User: The target is a phosphate transport regulator from Muribaculaceae.

Target sequence: MSFFSFLRTSGDKIFPYFEKQASCFVSAAGHLADLVRVNDISERRNHYRNIKLCETQGDAVITTLYEEMVEIKSTPFDRADVQALAAMLDDFLDMINDSAKRIIIYLPKRIDSQIIELADYIKEDAVVLESLLAQLKFLGKRPMQVLQQCERITQIEHASDDVFGEYMTFLFENEKDAIELVKYKNIVEAFEDTTDCAKEVSGLIRKIAMEK

Starting nanobody, numbered sequentially along the chain: EVQLLESGGGLVQPGGSLRLSCAASGRTSRIRSMGWFRQAPGKGREFVATISWSKGDTYYGDSVKGRFTISRDNSKNTAYLQMNSLRAEDTAVYYCAARPGSKLVFGSELLVKYWGQGTQVTVSS

Modelled complex:
């Protein structure tokens, strides 16, 4: 093993951090999808507690990555993009946590099917992002697979925007309790912001993959 | 959909003070932190300060630590930068910046999603 092999291997240390971040937001998104399907408040609070644990673990991962980057001499792609990607992945996890927190704080009287559908889109975004991050270590070798998966996240964002718009129409036409309407609106706005964040993450991944 | 409007720039003598304001409007739920960058003539954009919206945690660039204070008023969706003990090298266009993340990591302009148009601060006798 040569000294130059060691330097390249040191830079490859960043990929496990992205995979750890992905493990956190996949777990959090799974809990969110479960949270919106249970009626018991104690069960919802248990799912939220697990989502909060994921968010805390993600905070530790990004902190450790930045500490490690002081010692890494070269990165496999632009150092600024490594830092930006890690921050945007943390944003996605934070938004999943915020979405669950809003349900726990607002205590809506019901969970409509549109909220469940958006939670499922967030979960699919998480799984697709996990796959994209796992492919980053093969930079430039599999560009069509990366492009196809980035396109899937764009499709999810479009579908999520459609569900959001339809639900807003439904709420303003049918929900007579203004306080409940505000709860549902603020909850789904957080969910829609989460799918938008996933699209922005995929855009940065696409940029990185196309530039090598 | 998110607009940032800066105010409070101007001409000030060395050792003086200025207070910058940045009011956010539009879909402000997309903002989880706000901050300031500056660009002096002939130089790149430099991180000044950032504040998280929910917790109020702050980070400062090394060149302004101890002299500048960032604060926020969540009811007005406004961030403030109190600039004390101003020096000639503080002369720059100051840009309000906002992002959807609450973490105060890096001071990197790559993470900024929304920019203001900038306000001029000139420190001169």
């Amino acid at each position: 093993m040569s000294f130059f092999s060691f330097l390249r291997t040191s830079g490859d240390k960043i990929f496990p951090y992205f995979e750890k971040q992905a493990s956190c937001f996949v777990s959090a998104a799974g809990h969110l999808a479960d949270l919106v399907r249970v009626n018991d408040i104690s069960e919802r609070r248990n799912h939220y507690r697990n989502i909060k644990l994921c968010e805390t673990q993600g905070d530790a991962v990004i902190t450790t990555l930045y500490e490690e980057m002081v010692e890494i001499k070269s990165t496999p792609f632009d150092r600024a993009d490594v830092q930006a990607l890690a921050a945007m992945l943390d944003d996605f996890l934070d938004m999943i946590n915020d979405s669950a927190k809003r349900i726990i704080i607002y205590l809506p009287k019901r969970i409509d099917s549109q909220i469940i559908e958006l939670a499922d889109y967030i979960k699919e975004d998480a799984v697709v992002l996990e796959s994209l991050l796992a492919q980053l270590k093969f930079l430039g070798k599999r560009p069509m697979q990366v492009l196809q998966q980035c396109e899937r996240i764009t499709q999810i964002e479009h579908a999520s925007d459609d569900v959001f718009g339809e639900y807003m129409t439904f709420l303003f036409e049918n929900e007579k309790d203004a306080i409940e309407l505000v709860k549902y609106k603020n909850i789904v706005e957080a969910f829609e912001d989460t799918t938008d964040c996933a699209k922005e993450v995929s855009g940065l991944i696409r940029k990185i993959a196309m530039e090598k | 959909e998110v607009q940032l409007l800066e105010s409070g720039g101007g001409l000030v003598q060395p050792g003086g003070s200025l207070r910058l304001s940045c009011a956010a409007s539009g879909r402000t739920s997309r903002i989880r932190s706000m901050g300031w960058f500056r660009q002096a003539p002939g130089k790149g954009r430099e991180f000044v300060a950032t504040i998280s919206w929910s917790k109020g945690d702050t980070y400062y660039g090394d060149s302004v630590k101890g002299r500048f204070t960032i604060s926020r008023d969540n009811s007005k969706n406004t961030a403030y930068l109190q600039m004390n003990s101003l020096r000639a090298e503080d002369t720059a266009v100051y840009y309000c910046a906002a992002r959807p993340g609450s973490k105060l990591v890096f001071g990197s302009e790559l993470l900024v999603k929304y920019w203001g148009q900038g306000t001029q601060v000139t420190v001169s006798s």

All structures and binding outcomes here come from computation, not from measurement.

The first design changes R to L at position 30 of the binder, in CDR1. R30 forms salt bridges with the target's E192 and D193 and lies against D193. What happens?

Model: Predicted affinity decreases, so the starting nanobody stays the current lead. The variant has no reliable modelled pose. Leucine carries no charge, and losing the pairing with two acidic residues is the likely cost.

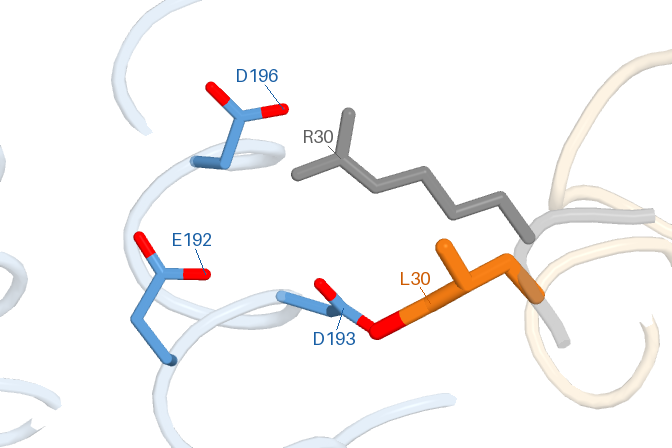
R to L at binder position 30 near target E192, D193 and D196, with the old side chain gray, the new one orange and target residues blue. Dashes in these pictures mark polar contacts in a single prediction; the text follows the consensus of the predictions, so the two can differ.

User: What about R to D at position 30, replacing the same salt-bridging arginine?

Model: This is a poorer predicted binder than the current lead, and its placement is uncertain. Aspartate may be repelled by the target's E192 and D193, but since neutral leucine also falls short, the missing positive charge could explain both results.

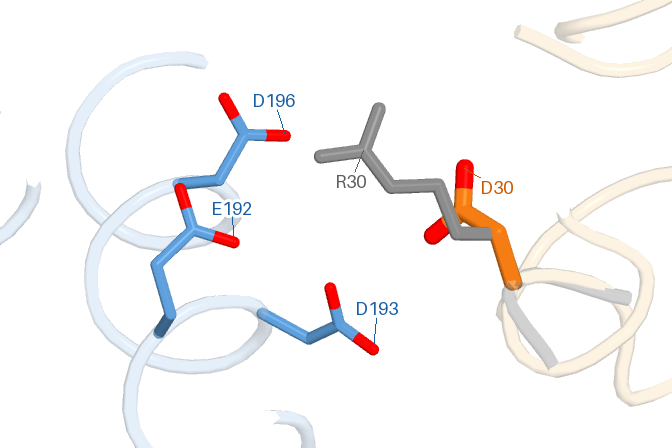
R to D at position 30, laid onto the earlier design's pose, near target E192, D193 and D196.

User: In CDR3, the binder's S108 has no consistent contact with the target. How does S to N at position 108 fare?

Model: Predicted affinity increases greatly, and this design becomes the current lead. N108 hydrogen-bonds to the backbone of the target's A80. Asparagine reaches farther than serine, which probably lets its amide anchor this part of the loop.

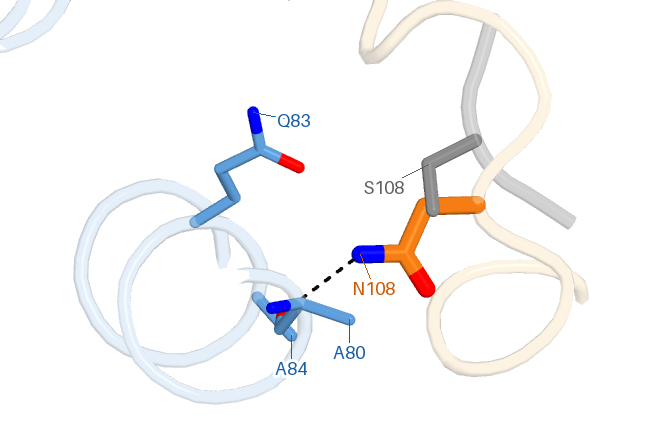
S to N at position 108, with target A80, Q83 and A84.

User: The binder's V105, also in CDR3, rests against the target's Y66. What does V to I at position 105 do?

Model: Predicted affinity is about the same, and the edit is not kept. I105 has no lasting target contact, which suggests that valine's contact with Y66 contributes little.

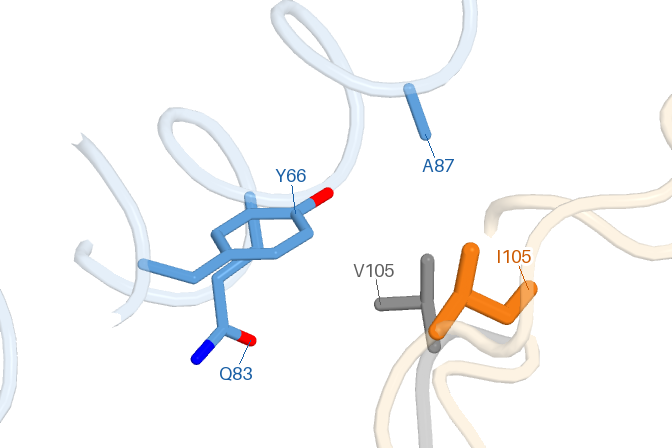
V to I at position 105, with target Y66, Q83 and A87.

User: R99 in the binder's CDR3 forms a salt bridge with the target's D91. What about R to H at position 99?

Model: The design is expected to be a much weaker binder than the current lead, and no dependable pose emerges. Histidine is shorter and mostly uncharged at neutral pH, so it probably cannot replace the bridge to D91.

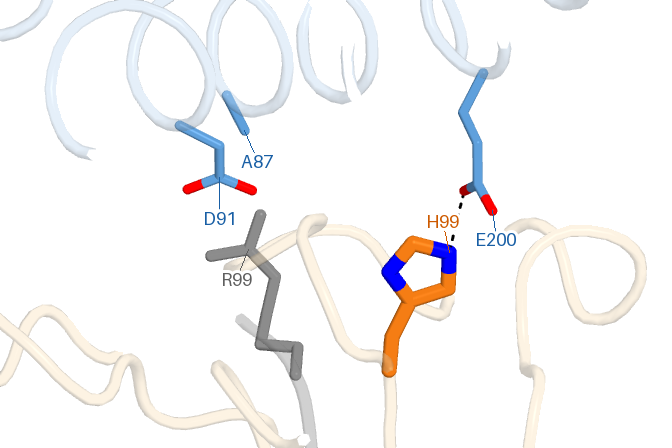
R to H at position 99, with target A87, D91 and E200.

User: The binder's L111, in CDR3, sits on the target's A84 and A87. How does L to Q at position 111 compare?

Model: Predicted affinity decreases sharply, leaving the binder's position unresolved. The two alanines offer a small nonpolar patch, which likely suits leucine better than an amide that needs hydrogen-bond partners.

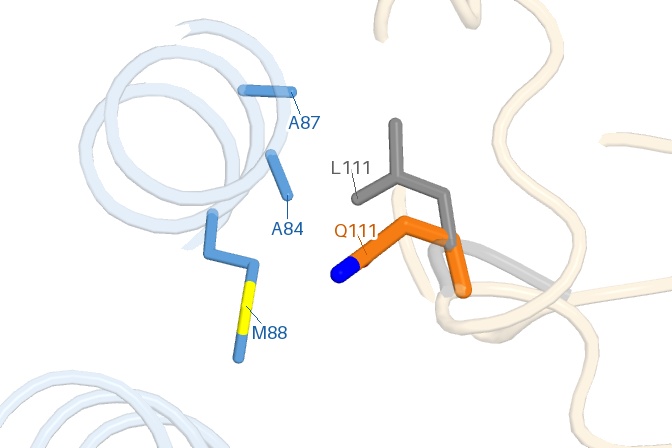
L to Q at position 111, with target A84, A87 and M88.

User: One design combines P to Y at position 100, V to K at position 105 and L to Y at position 111. In the current lead, P100 contacts the target's M95, V105 its Y66, and L111 its A84 and A87. What is the result?

Model: It is a far poorer predicted binder, with no trustworthy pose. Three nonpolar contacts change to bulkier or charged side chains at once. That may spoil the fit of CDR3, but no single edit can be blamed.

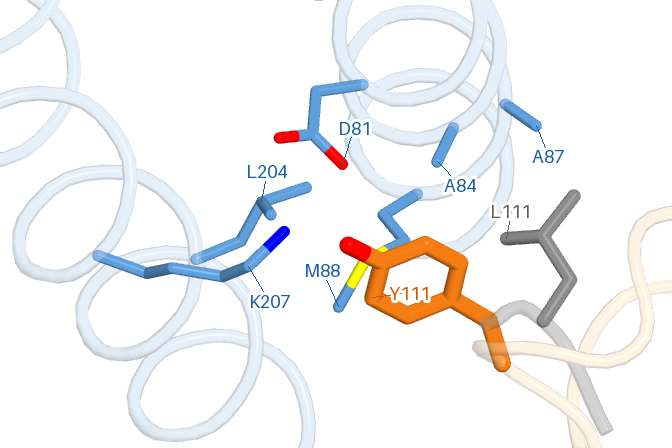
L to Y at position 111, with target D81, A84, A87, M88, L204 and K207.

User: What about S to A at position 29 in CDR1, with S to R at position 102 and N to F at position 108 in CDR3? The binder's S29 grazes the target's R102, the binder's S102 grazes the target's D94, and N108 bonds to the target's A80 backbone.

Model: Predicted affinity decreases steeply relative to the current lead. The binder's new R102 forms a salt bridge with D94, but A29 and F108 hold no regular contacts. The binder's R27 also loses its links to the target's E189 backbone and E192, and its K103 loses a bridge to the target's D90. Giving up the valuable N108 is a plausible cause, though the edits are not separated.

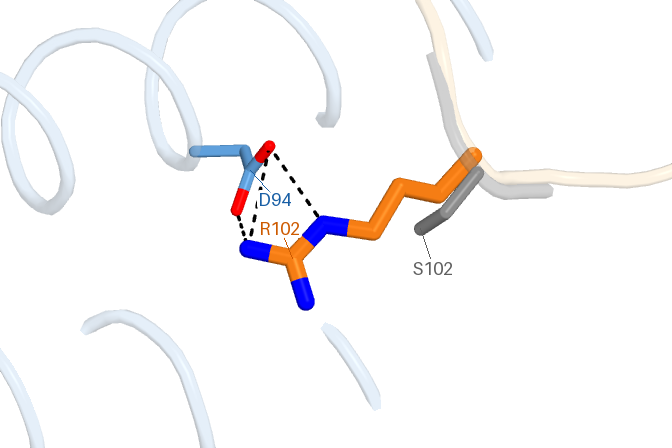
S to R at position 102, with target D94.

User: The binder's G101, in CDR3, only brushes the target's D91. What follows from G to N at position 101?

Model: A much weaker binder is expected. Yet N101 lies against D91 and hydrogen-bonds to the target's D91 and D94, while the binder's K103 gains salt bridges to the target's E55 and D94. These contacts do not explain the decline. Perhaps the loop needs glycine's small size or backbone freedom.

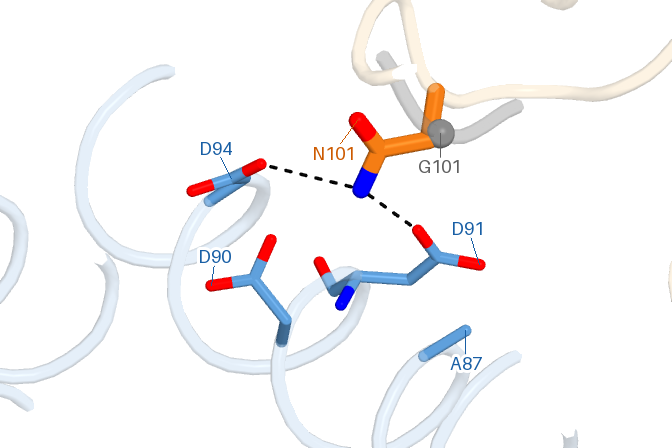
G to N at position 101, with target A87, D90, D91 and D94.

User: Another design pairs S to R at position 102 with L to E at position 104. The binder's S102 lightly touches the target's D94, and L104 has no stable target contact. How does it do?

Model: It is a better predicted binder and becomes the current lead, carrying both edits along with N108. The binder's R102 forms salt bridges with the target's E55, D59, D90 and D94, and lies against E55 and D59. E104 stays out of steady contact, while the binder's V105 gains contact with the target's Q83. A positive side chain in this acidic cluster is the likeliest explanation, although a contribution from E104 cannot be excluded.

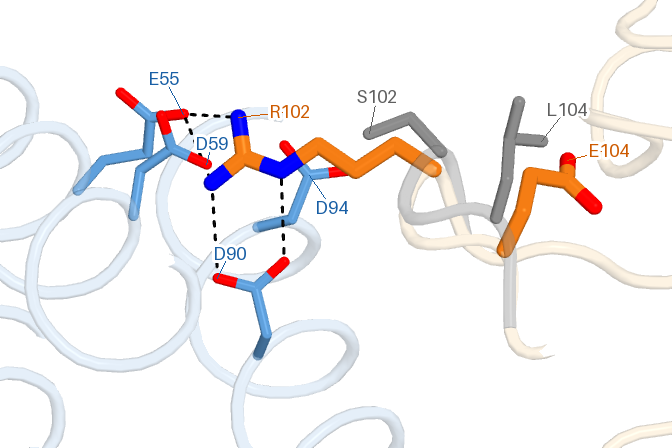
S to R at position 102 and L to E at position 104, with target E55, D59, D90 and D94.

User: Now take S to I at position 33 in CDR1, with V to I at position 105 and F to G at position 106 in CDR3. V105 contacts the target's Y66 and Q83, while S33 and F106 have no consistent partners in the current lead. What happens?

Model: Predicted affinity increases, and all three edits pass into the current lead. None of the new residues contacts the target consistently, so contacts leave the gain unexplained. Loop shape may be involved. Isoleucine at 105 makes little difference alone in the earlier design, but that does not tell us which edit matters here.

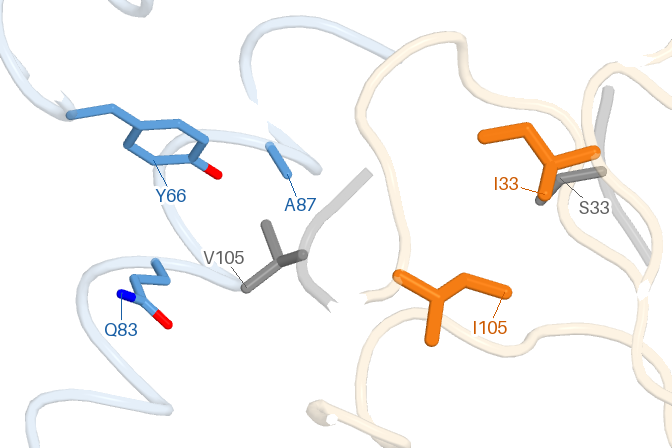
V to I at position 105 and S to I at position 33, with target Y66, Q83 and A87.

User: What about R to Q at position 30 with G to V at position 101? The binder's R30 now bridges to the target's D98 and D193, rests on D193 and sits near the like-charged target R102. G101 skims the target's D91.

Model: This design is a far poorer predicted binder than the current lead and cannot be placed with confidence. Glutamine removes a charge, and valine adds branched bulk to the loop. Either could hurt, given the earlier single edits at both positions.

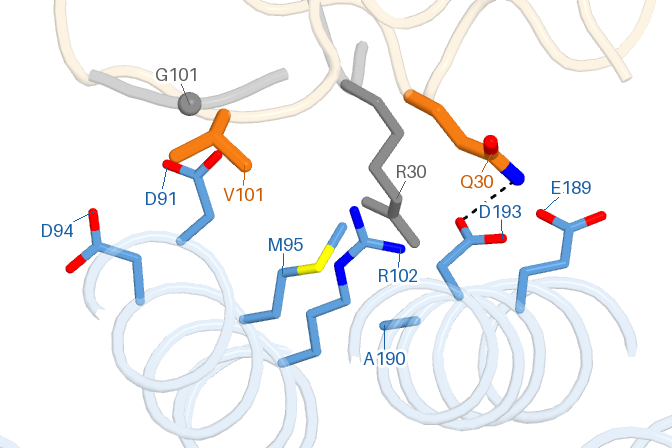
R to Q at position 30 and G to V at position 101, with target D91, D94, M95, R102, E189, A190 and D193.

User: And G to D at position 101 alone, where glycine just reaches the target's D91?

Model: Predicted affinity decreases greatly, with no reliable pose. Repulsion from D91 is possible, but neutral asparagine also fares badly, so losing glycine may be the main problem.

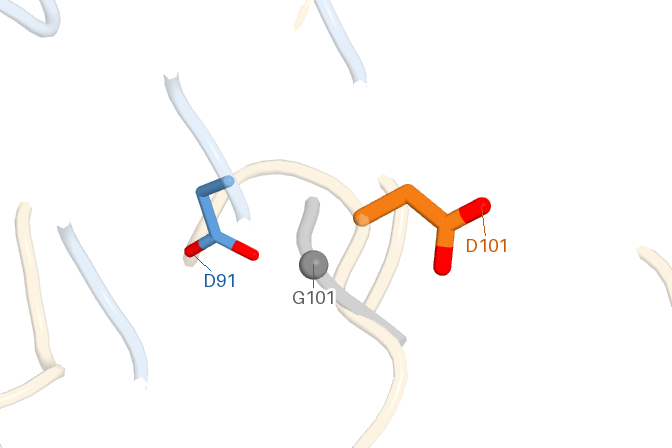
G to D at position 101, with target D91.

User: Consider R to Y at position 102 with L to F at position 110, both in CDR3. In the current lead, the binder's R102 bridges to the target's E55 and D94 and lies against D94. L110 rests on the target's D81 and A84. How does this compare?

Model: It is expected to be a weaker binder, so neither edit is kept. Y102 still lies against D94 but forms no salt bridges, and F110 contacts the target's M88 and L204 instead. The lost charge pairing probably outweighs any new nonpolar contact, though the phenylalanine could itself be unfavorable.

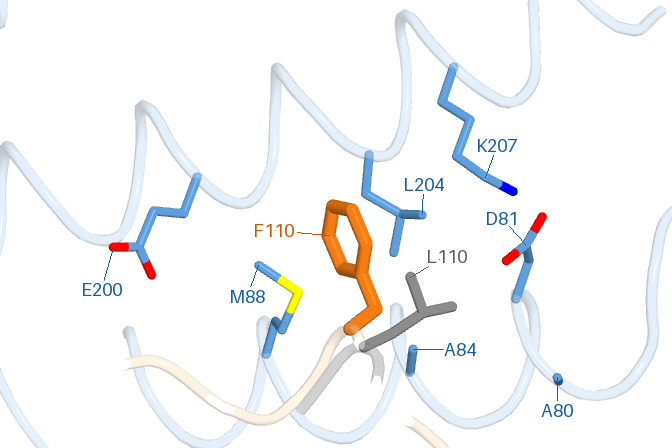
L to F at position 110, with target A80, D81, A84, M88, E200, L204 and K207.

User: The binder's R27, in CDR1, contacts the target's E189 and bridges to E192 and D193. Its K113, in CDR3, bridges to the target's D196 and E200 and lies along E200. What do R to K at position 27 and K to N at position 113 do together?

Model: There is a large decrease in predicted affinity. K27 only grazes E192, and N113 only grazes E200. Lysine keeps the charge but lacks arginine's reach and broad hydrogen-bonding tip, while asparagine is short and neutral. Both sets of salt bridges disappear, and either loss could be responsible.

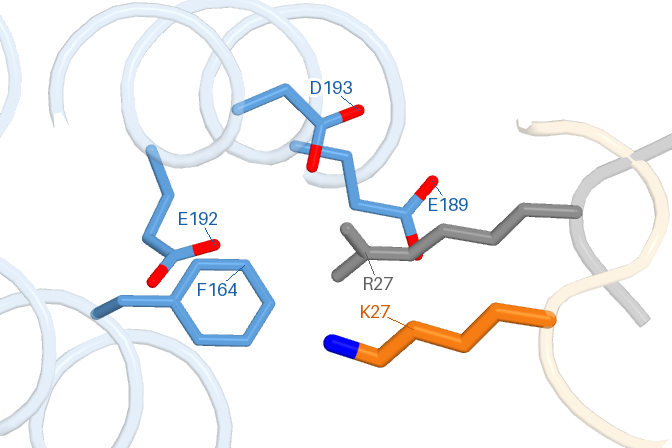
R to K at position 27, with target F164, E189, E192 and D193.

User: What about G to L at position 101, replacing glycine's faint contact with the target's D91?

Model: The result is a much poorer predicted binder than the current lead, without a settled pose. Neutral polar, acidic and nonpolar replacements all fare badly here, which points to limited room or a backbone shape that favors glycine.

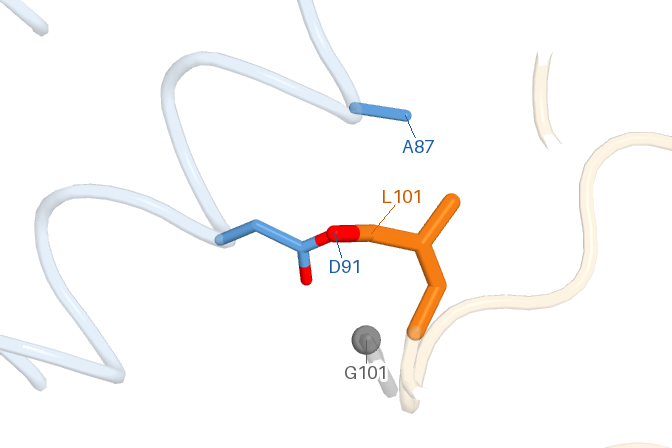
G to L at position 101, with target A87 and D91.

User: Take R to Y at position 32 in CDR1, G to D at position 101 and L to F at position 111. The binder's R32 bridges to the target's D94, G101 brushes the target's D91, and L111 covers the target's A84 and A87. What is the outcome?

Model: Predicted affinity decreases sharply, and the pose is uncertain. Aspartate at 101 does that much on its own, so this design says little about the two aromatic edits.

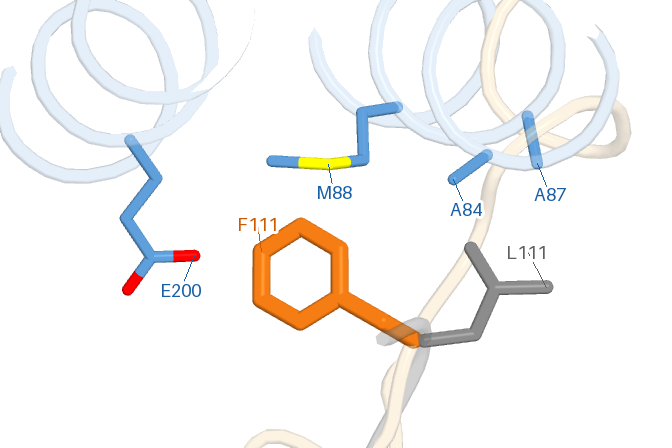
L to F at position 111, laid onto the earlier design's pose, with target A84, A87, M88 and E200.

User: How do R to S at position 102 and E to L at position 104 fare, restoring the starting residues? The binder's R102 bridges to the target's E55 and D94 and rests on D94, while E104 has no regular partner.

Model: A weaker binder than the current lead is expected. S102 only skims the target's D90, D91 and D94, and L104 makes no steady contact. The binder's K103 gains a bridge to D90, but its R32 loses the one to D94. This supports keeping the R102 and E104 pair, probably for arginine's charge, though again the two change together.

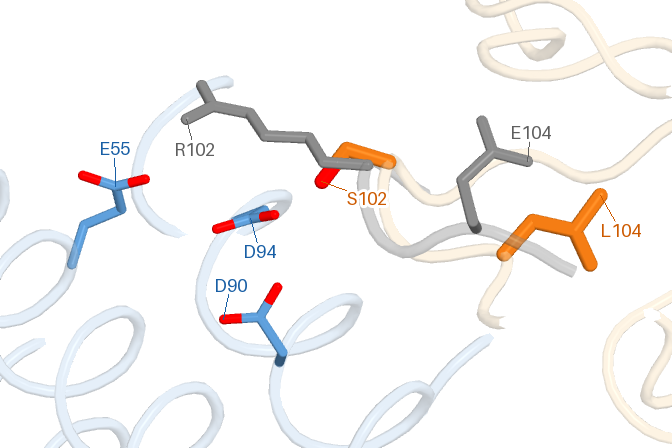
R to S at position 102 and E to L at position 104, with target E55, D90 and D94.

User: Which design is best overall, and what does this target want from a binder?

Model: The best is the current lead, which differs from the start by I33, R102, E104, I105, G106 and N108. It is a far better predicted binder than the starting nanobody, and its interface is modelled with confidence.

Final sequence: EVQLLESGGGLVQPGGSLRLSCAASGRTSRIRIMGWFRQAPGKGREFVATISWSKGDTYYGDSVKGRFTISRDNSKNTAYLQMNSLRAEDTAVYYCAARPGRKEIGGNELLVKYWGQGTQVTVSS

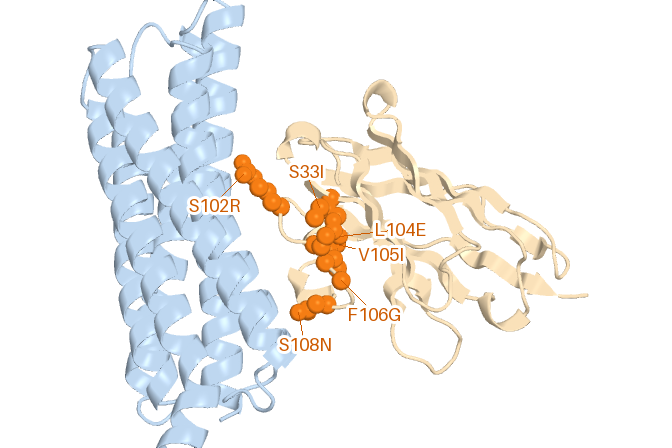
The whole final complex, with the target pale blue, the binder pale orange and side chains that differ from the start as orange spheres.

Above all, the predictions favor long, positively charged side chains facing the target's acidic helices. In CDR1, the binder's R27 pairs with the target's E192 and D193, R30 with D98 and D193, and R32 with D94. In CDR3, the binder's R99 pairs with the target's D91, R102 with E55 and D94, K103 with D59, and K113 with D196 and E200. Single edits support R30 and R99 directly, while the others rest on combined edits or modelled contacts.

They also favor moderately sized nonpolar residues, with the binder's P100 on the target's M95, L110 on D81 and A84, and L111 on A84 and A87. Asparagine at binder position 108, bonded to the target's A80 backbone, gives the clearest single gain. Position 105 accepts valine or isoleucine.

The predictions argue against replacing the binder's G101, removing its positive charges at the interface, or putting a polar side chain at 111. Every design that introduces an aromatic residue is also a poorer predicted binder, though each carries other edits too.